# Substitutions in a minibinder against a Terasakiella STAS domain-containing protein

The target was a STAS domain-containing protein from Terasakiella.

Target sequence: MILSCLRQGTNVALCIQGNFTFFENPDLSPLAIEIARGGFDRVIMDLKSCHLIDSTGLGLIMQVNALLEENNLRLEIQNAEGQVARMIHVAGFSGLLSDQSAA

Starting minibinder sequence: SKEIEEAIKKIIKQVLGVDADDKTKVKPIFENEAGLFFLVFLKKGDDDVVLSMVFEKKKGSVELLNLIVNREPIEIEKVEVKLKGAN

Folding the sequences together gives this model.
């Protein structure tokens, strides 16, 4: 798994490449807290290059969004496809999808 | 719940051909309005196995929607678990 943080103006993107599962188990809390306090308007999780997510990954998405909501932000999820898109849906995270990732 | 624990044991037997034992660990990851999300840790011979299980909440029951064994998504038959009150 490769995690990239890309800033574009007042937008920031968390780009996840590879598997987002128990076996990777990244600690996203420090990064989410830093982003939440960074004065950004939009926080995007880009899953274009993510091909597998499990319950651990879904729990981490929920945790990241909870930290952002403490600062009046909402995580936006983009570009999920296949298994990852299905898991986002079954986890009840469809409300976090941007219009582009909903396609 | 006790019904979900029994269903997990049946799923382990059905998919891996082994019985859950005292070394099998069920770790709830989260629960929301849509479902229940678990990791299950066990050994099959010398191998460590991690299962990711997702159950959809229904009225009076839950249904297994997703199963991943290690990094392999498993195609599953419909598994519904009927929930009873405190009994």
């Amino acid at each position: 798994m490769i995690l990239s943080c890309l800033r574009q103006g007042t937008n920031v993107a968390l780009c996840i490449q590879g598997n987002f599962t128990f076996f990777e188990n990244p600690d996203l809390s420090p990064l989410a807290i830093e982003i939440a306090r960074g004065g950004f308007d939009r926080v995007i999780m880009d899953l274009k290059s993510c091909h597998l997510i499990d319950s651990t990954g879904l729990g981490l998405i929920m945790q990241v969004n909870a930290l952002l909501e403490e600062n009046n932000l909402r995580l936006e999820i983009q570009n999920a496809e296949g298994q990852v898109a299905r898991m986002i849906h079954v986890a009840g995270f469809s409300g976090l999808l941007s219009d582009q990732s909903a396609a | 719940s006790k019904e979900i624990e029994e269903a997990i044991k049946k799923i382990i037997k059905q998919v891996l051909g082994v019985d859950a034992d005292d070394k099998t660990k069920v770790k709830p990851i989260f629960e929301n309005e849509a479902g229940l999300f678990f990791l299950v840790f066990l050994k099959k011979g010398d191998d460590d196995v991690v299962l990711s299980m997702v159950f959809e909440k229904k009225k009076g029951s839950v249904e297994l929607l997703n199963l991943i064994v290690n990094r392999e998504p498993i195609e599953i038959e419909k598994v519904e678990v009927k929930l009873k009150g405190a009994n």

All structures and binding effects described here were computed, and none was measured.

## Phe38→His, Phe41→Tyr and Ser52→Ile

The mutant combining Phe38→His, Phe41→Tyr and Ser52→Ile was a far poorer predicted binder than the starting design, which served as the reference. On binder strand 2, Phe38 had only grazed target Ser55, while Phe41 lay against target Phe22. Binder Ser52, on strand 3, had hydrogen-bonded to target Ser55, which an isoleucine side chain cannot do. The mutant could not be placed reliably, and no single substitution could be blamed.

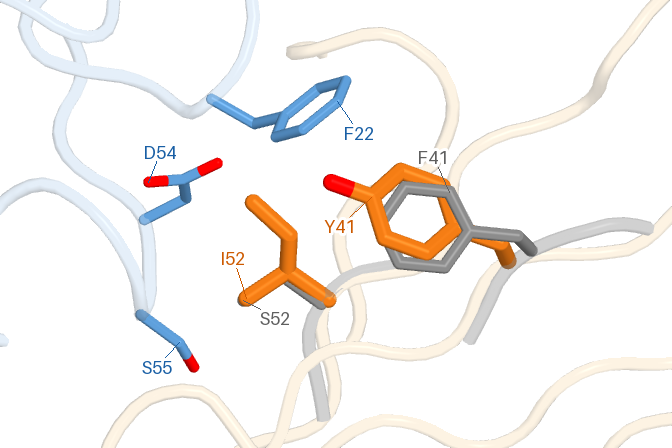
Binder Ser52→Ile and Phe41→Tyr overlaid on the reference pose, with old side chains gray, new ones orange, and target Phe22, Asp54 and Ser55 blue. Dashes in these pictures mark polar contacts in a single prediction; some don't hold up in repeat predictions, and the text doesn't count them.

## Phe30→His, Val50→Tyr and Arg71→Gly

Together, Phe30→His, Val50→Tyr and Arg71→Gly were predicted to destabilize the complex greatly. Binder Phe30, on strand 1, had covered target Leu58, Gly59, Met62 and Ala91, a nonpolar helical surface probably ill suited to histidine. Binder Val50 had touched target Phe22 and Phe23, and the loop residue Arg71 had met target Phe23 and formed a salt bridge with Glu24. No dependable binding mode remained.

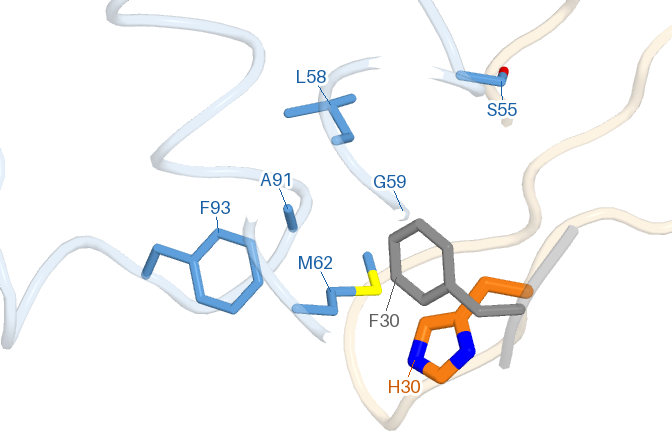
Binder Phe30→His beside target Leu58, Gly59, Met62 and Ala91.

## Phe37→Leu

Phe37→Leu was computed to be unfavorable. The original ring, on binder strand 2, had rested on target Leu58, Val90 and Ala91. The mutant's pose was uncertain, but because leucine is also hydrophobic, the result suggested that this patch needed the size or flat shape of the ring.

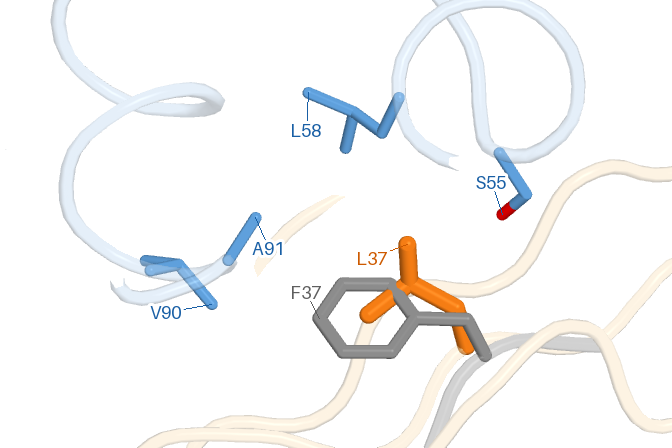
Binder Phe37→Leu near target Leu58, Val90 and Ala91.

## Ile68→Phe, Arg71→Lys and Pro73→Ala

The substitutions Ile68→Phe, Arg71→Lys and Pro73→Ala were jointly predicted to weaken binding. Binder Ile68, on strand 4, had contacted target Leu52 and Asp54, and the loop residue Pro73 also met target Leu52. Lysine preserved the charge that had paired with target Glu24, but without a trustworthy pose the three effects could not be separated.

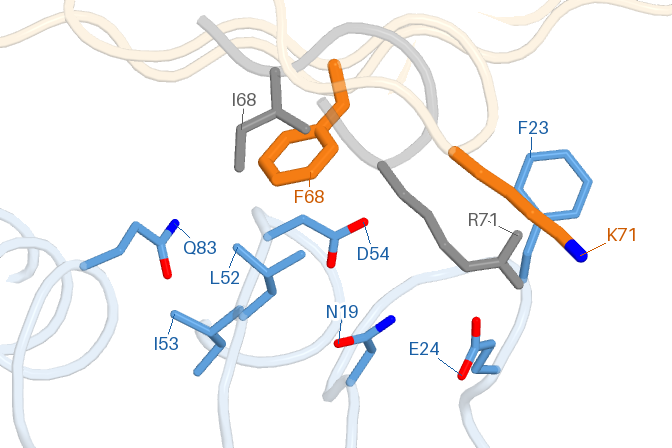
Binder Ile68→Phe and Arg71→Lys with target Phe23, Glu24, Leu52 and Asp54.

## Asn32→Asp, Val50→Ala and Arg71→Phe

In combination, Asn32→Asp, Val50→Ala and Arg71→Phe were predicted to be strongly deleterious, leaving the binder's placement unresolved. Binder Asn32, on strand 1, had hydrogen-bonded to the backbone of target Ala91, and aspartate lacks its amide donor. Alanine offered less surface to target Phe22 and Phe23, and phenylalanine could not form the salt bridge to target Glu24. Any of these might have contributed.

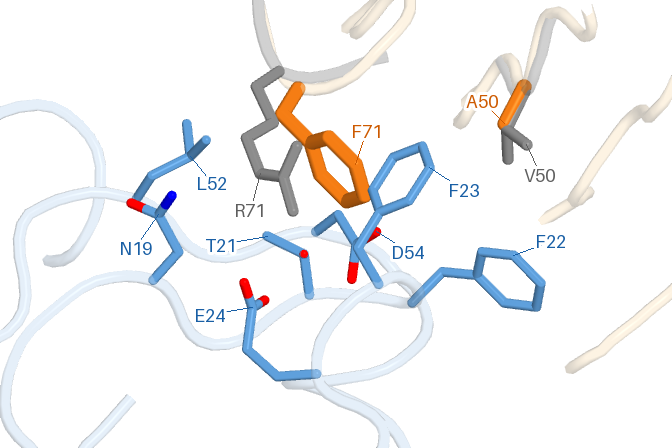
Binder Arg71→Phe and Val50→Ala superimposed on the reference pose near target Phe22, Phe23 and Glu24.

## Asn70→Met

Asn70→Met alone was predicted to weaken binding severely. The asparagine sat in a binder loop against target Phe23. Methionine might seem a natural partner for that ring, yet the mutant had no credible pose. The loop may have depended on a short polar side chain.

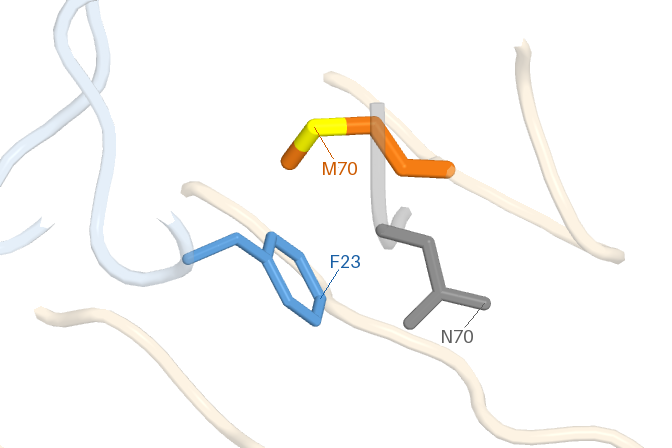
Binder Asn70→Met laid onto the reference pose beside target Phe23.

## Ile68→Leu

The Ile68→Leu mutant was a poorer predicted binder. Leucine reached the same target residues, Leu52 and Asp54, so the contacts did not explain the difference. Isoleucine's β-branched shape, which favors strands, may have suited binder strand 4 better.

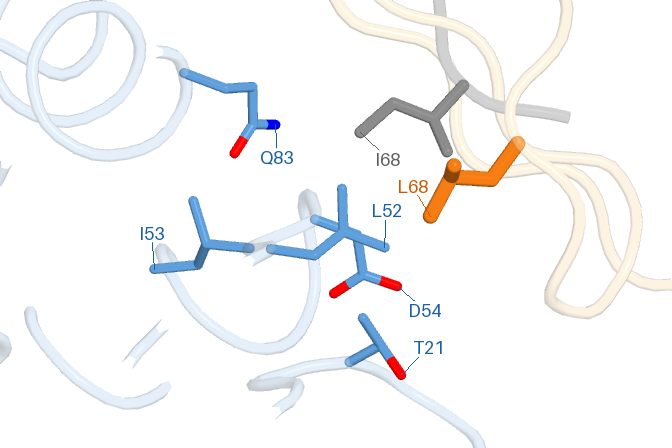
Binder Ile68→Leu next to target Leu52, Ile53 and Asp54.

## Phe37→Met, Leu65→Asn and Ile68→Lys

Introducing Phe37→Met, Leu65→Asn and Ile68→Lys was computed to be highly unfavorable. Three hydrophobic binder contacts changed at once: Phe37 with target Leu58, Val90 and Ala91, Leu65 with target Val90, and Ile68 with target Leu52 and Asp54. No convincing complex emerged. The outcome was consistent with a need for the ring at binder position 37, without isolating it.

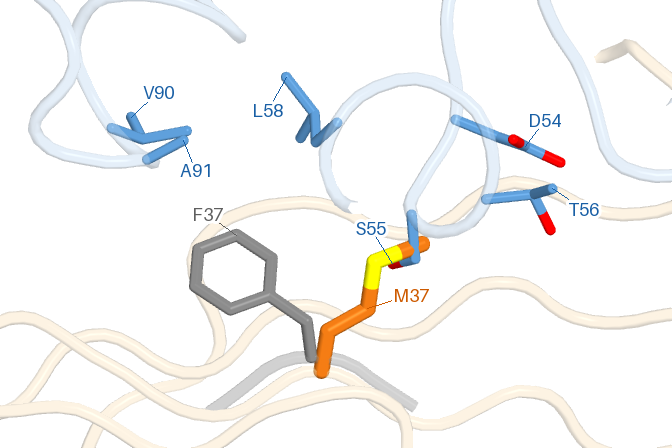
Binder Phe37→Met overlaid on the reference pose near target Leu58, Val90 and Ala91.

## Asn32→Val, Phe41→Ile and Asn66→Ile

Asn32→Val, Phe41→Ile and Asn66→Ile together were predicted to destabilize the complex. Binder Val32 touched target Ala91 but lacked the hydrogen bond to its backbone. Binder Ile41 still met target Phe22, and Ile66, on strand 4, added target Arg86 to the existing contact with Met87. The missing hydrogen bond was one plausible cost among the three changes.

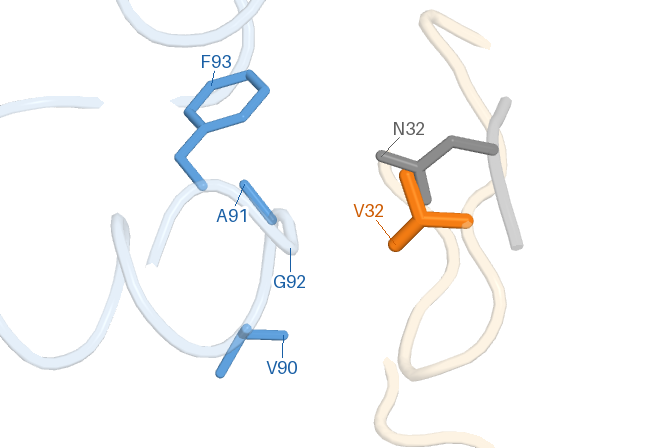
Binder Asn32→Val beside target Val90, Ala91 and Gly92.

## Phe30→Tyr

Phe30→Tyr was predicted to be deleterious. Whereas phenylalanine had spanned target Leu58, Gly59, Met62 and Ala91, tyrosine retained only Met62. The hydroxyl was probably hard to accommodate on this nonpolar surface, an interpretation that also fitted the earlier mutant carrying histidine here.

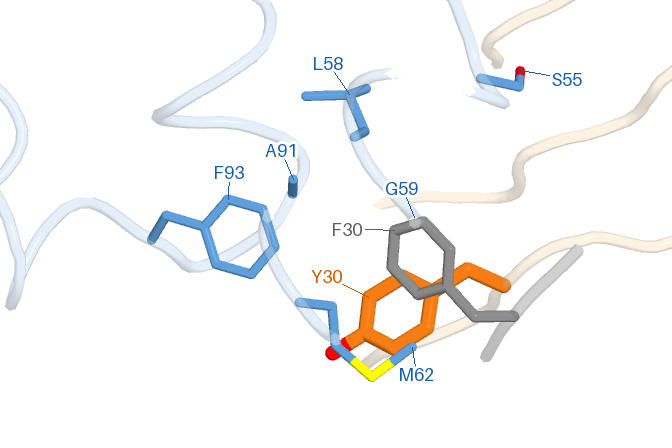
Binder Phe30→Tyr with target Leu58, Gly59, Met62 and Ala91.

## Asn70→Trp

Asn70→Trp produced a much poorer predicted binder. The loop asparagine had touched target Phe23, but with tryptophan no pose could be assigned with confidence. As with methionine, a larger and more hydrophobic residue seemed to suit this binder loop badly.

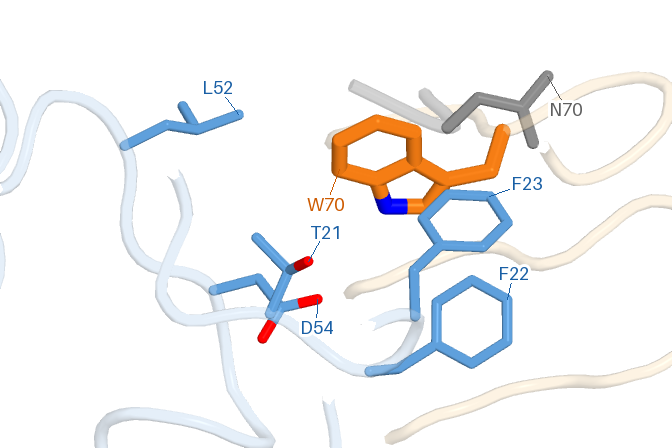
Binder Asn70→Trp near target Phe22 and Phe23.

## Ser52→Asp

Ser52→Asp was predicted to strengthen binding, and this mutant became the reference. Aspartate kept both hydrogen bonds to target Ser55, including the one to its backbone, and now packed against that residue, as did binder Phe37. The gain came despite the like charge of nearby target Asp54 and the loss of the salt bridge from binder Arg71 to target Glu24. A carboxylate may accept these hydrogen bonds more strongly than a hydroxyl, while the isoleucine tried earlier could accept none.

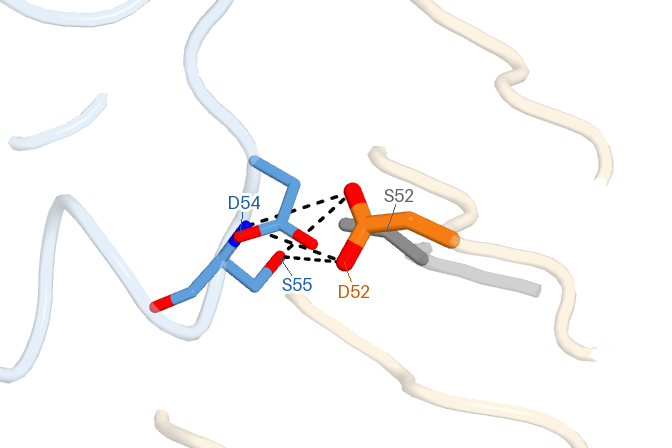
Binder Ser52→Asp beside target Asp54 and Ser55.

## Asn32→Met

On the new reference, Asn32→Met was computed to be unfavorable. Binder Asn32 had hydrogen-bonded to the backbone of target Val90 and Ala91, whereas methionine only lay against target Met62 and Ala91. Like aspartate and valine, it has no side-chain donor, which suggested that packing could not replace the amide's bonds.

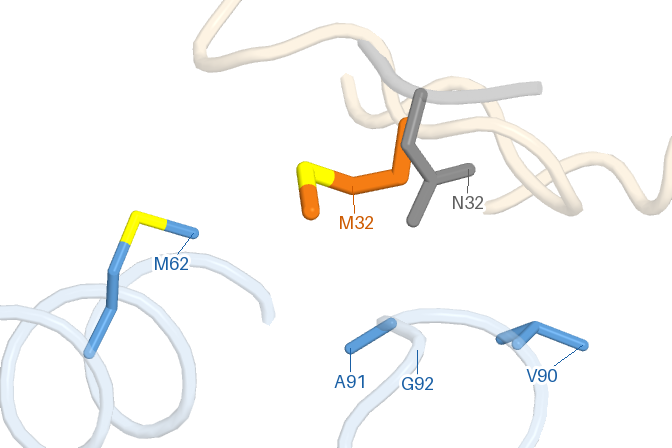
Binder Asn32→Met near target Met62, Val90 and Ala91.

## Leu65→Glu

Leu65→Glu was predicted to stabilize the complex and was carried forward. The leucine, on binder strand 4, had contacted target Met87 and Val90. Glutamate kept the Val90 contact and formed a backbone hydrogen bond with target Arg86. Binder Phe38 also gained a backbone hydrogen bond with target Ser55, and binder Glu56 reached target Val90. A long acidic side chain plausibly suited a helix presenting both nonpolar surface and an arginine, although no salt bridge was seen in this mutant.

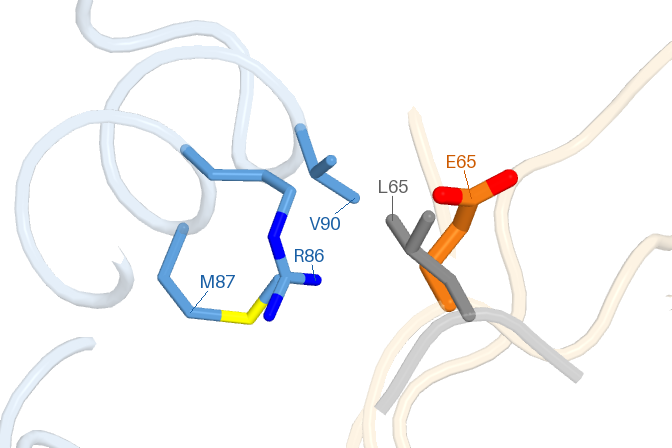
Binder Leu65→Glu with target Arg86, Met87 and Val90.

## Ile68→Phe

Tested alone, Ile68→Phe was predicted to weaken binding. The ring added target Thr21 and Ile53 to the contacts with Leu52 and Asp54. Binder Met53 gained a backbone hydrogen bond with target Ser55, while binder Phe38 lost its own. Broader contact thus brought no predicted benefit, and every replacement tried here had lacked isoleucine's β-branching.

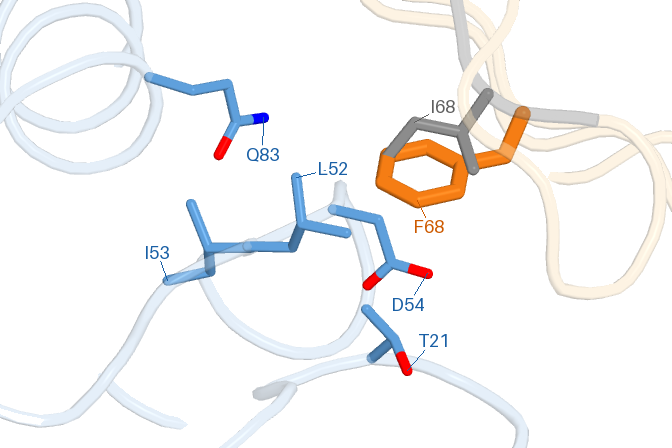
Binder Ile68→Phe among target Thr21, Leu52, Ile53 and Asp54.

## Arg71→Phe

Arg71→Phe by itself was predicted to be severely deleterious. Phenylalanine kept the binder loop's contact with target Phe23 and added target Thr21. The salt bridge to target Glu24 was already absent from the reference, so the contacts did not account for the penalty. Mutants with glycine or lysine here had also fared worse, though alongside other substitutions.

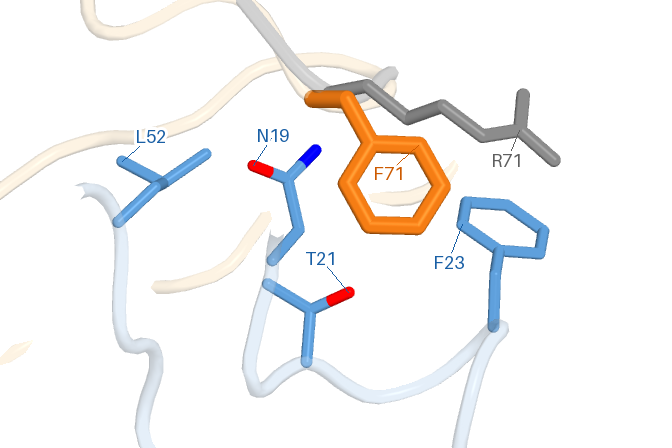
Binder Arg71→Phe near target Thr21 and Phe23.

## Glu56→Asn, Glu77→Gly and Ala86→Ser

The mutant carrying Glu56→Asn, Glu77→Gly and Ala86→Ser was a better predicted binder and replaced the reference. Binder position 56, on strand 3, gave up its contact with target Val90, and loop positions 77 and 86 had no persistent target contact before or after.

Elsewhere, binder Glu65 formed a salt bridge with target Arg86, Phe30 reached target Ser55, and Ala34 met target Ala91. Binder Asp52 was no longer in close charge opposition with target Asp54, while Phe38 lost its hydrogen bond to target Ser55 and Val50 left target Phe22. The benefit was probably indirect and could not be assigned to one substitution.

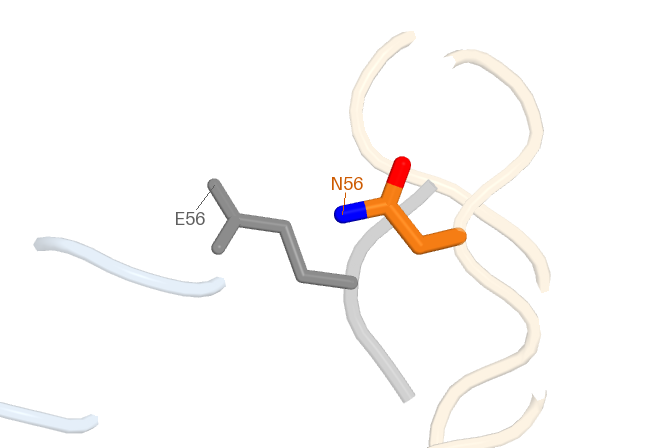
Binder Glu56→Asn, with the previous binder laid onto the new pose and no target residue close enough to be drawn.

## Pro73→Ala

Pro73→Ala was predicted to be neutral and was not retained. Alanine preserved the binder loop's contact with target Leu52, and binder Asn66 gained a hydrogen bond to the backbone of target Ile53. A small nonpolar side chain appeared sufficient here.

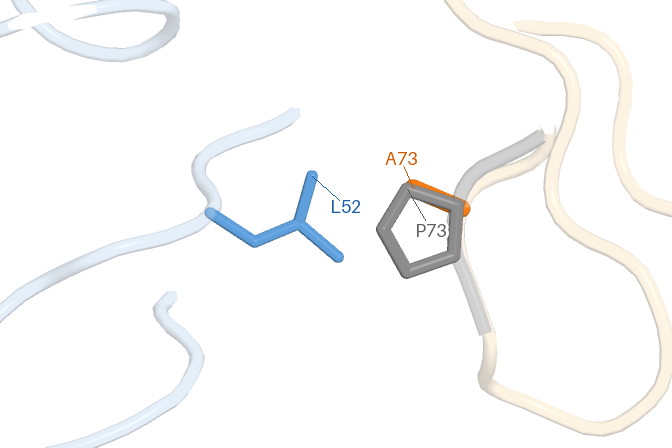
Binder Pro73→Ala beside target Leu52.

## Leu39→Tyr

Leu39→Tyr was computed to be very unfavorable. On binder strand 2, tyrosine kept the contact with target Phe22, reached Asp54 and Ser55, and hydrogen-bonded to Asp54 and Thr56, including the latter's backbone. Binder Asn66 exchanged its hydrogen bond to target Arg86 for one to the Ile53 backbone, and binder Ile68 met target Phe23. The added bonds may not have repaid the cost of fitting a bulky polar ring beside the site used by binder Asp52.

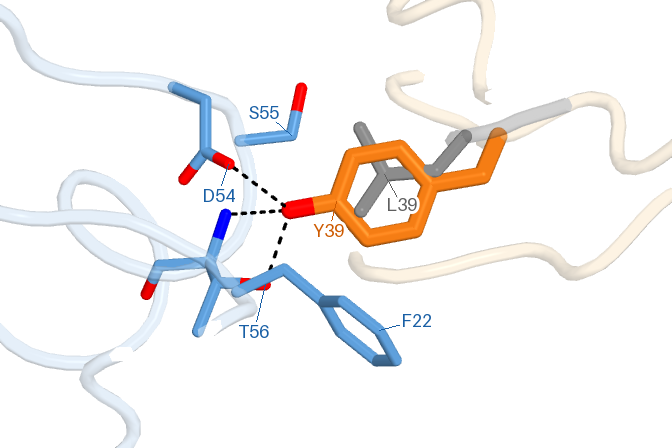
Binder Leu39→Tyr with target Phe22, Asp54, Ser55 and Thr56.

## The resulting design and the target's preferences

The best design carried Ser52→Asp, Glu56→Asn, Leu65→Glu, Glu77→Gly and Ala86→Ser. It was a far better predicted binder than the starting design, and its interface was modelled with confidence.

Final minibinder sequence: SKEIEEAIKKIIKQVLGVDADDKTKVKPIFENEAGLFFLVFLKKGDDDVVLDMVFNKKKGSVELENLIVNREPIEIGKVEVKLKGSN

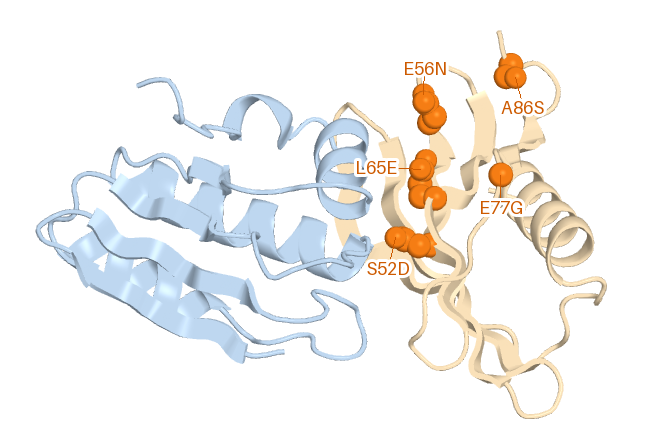
The whole final complex, with the target pale blue, the binder pale orange and side chains that differ from the start as orange spheres.

The predictions favored phenylalanine at binder positions 30 and 37, covering the target's helical surface around Leu58, Gly59, Met62, Val90, Ala91 and Phe93. Around these rings they favored specific polar partners: binder Asn32 for the backbone of target Ala91, Asp52 for target Ser55, and Glu65 for target Arg86. Binder Asn66 also hydrogen-bonded to target Gln83 and Arg86, although it was never varied alone.

Binder Leu39, Phe41 and Val50 supplied nonpolar contacts to the target's Phe22–Phe23 loop. The predictions also supported keeping binder Asn70, Arg71 and Ile68, although only Arg71 of these remained a steady contact in the final model. Position 73 tolerated either proline or alanine.

They argued against a polar ring at binder position 30 or 39, an aliphatic side chain at 37, loss of the amide at 32, and large hydrophobic replacements at 68, 70 or 71. Against this target, the predictions favored keeping the two phenylalanines and matching the surrounding polar groups over simply adding contact surface.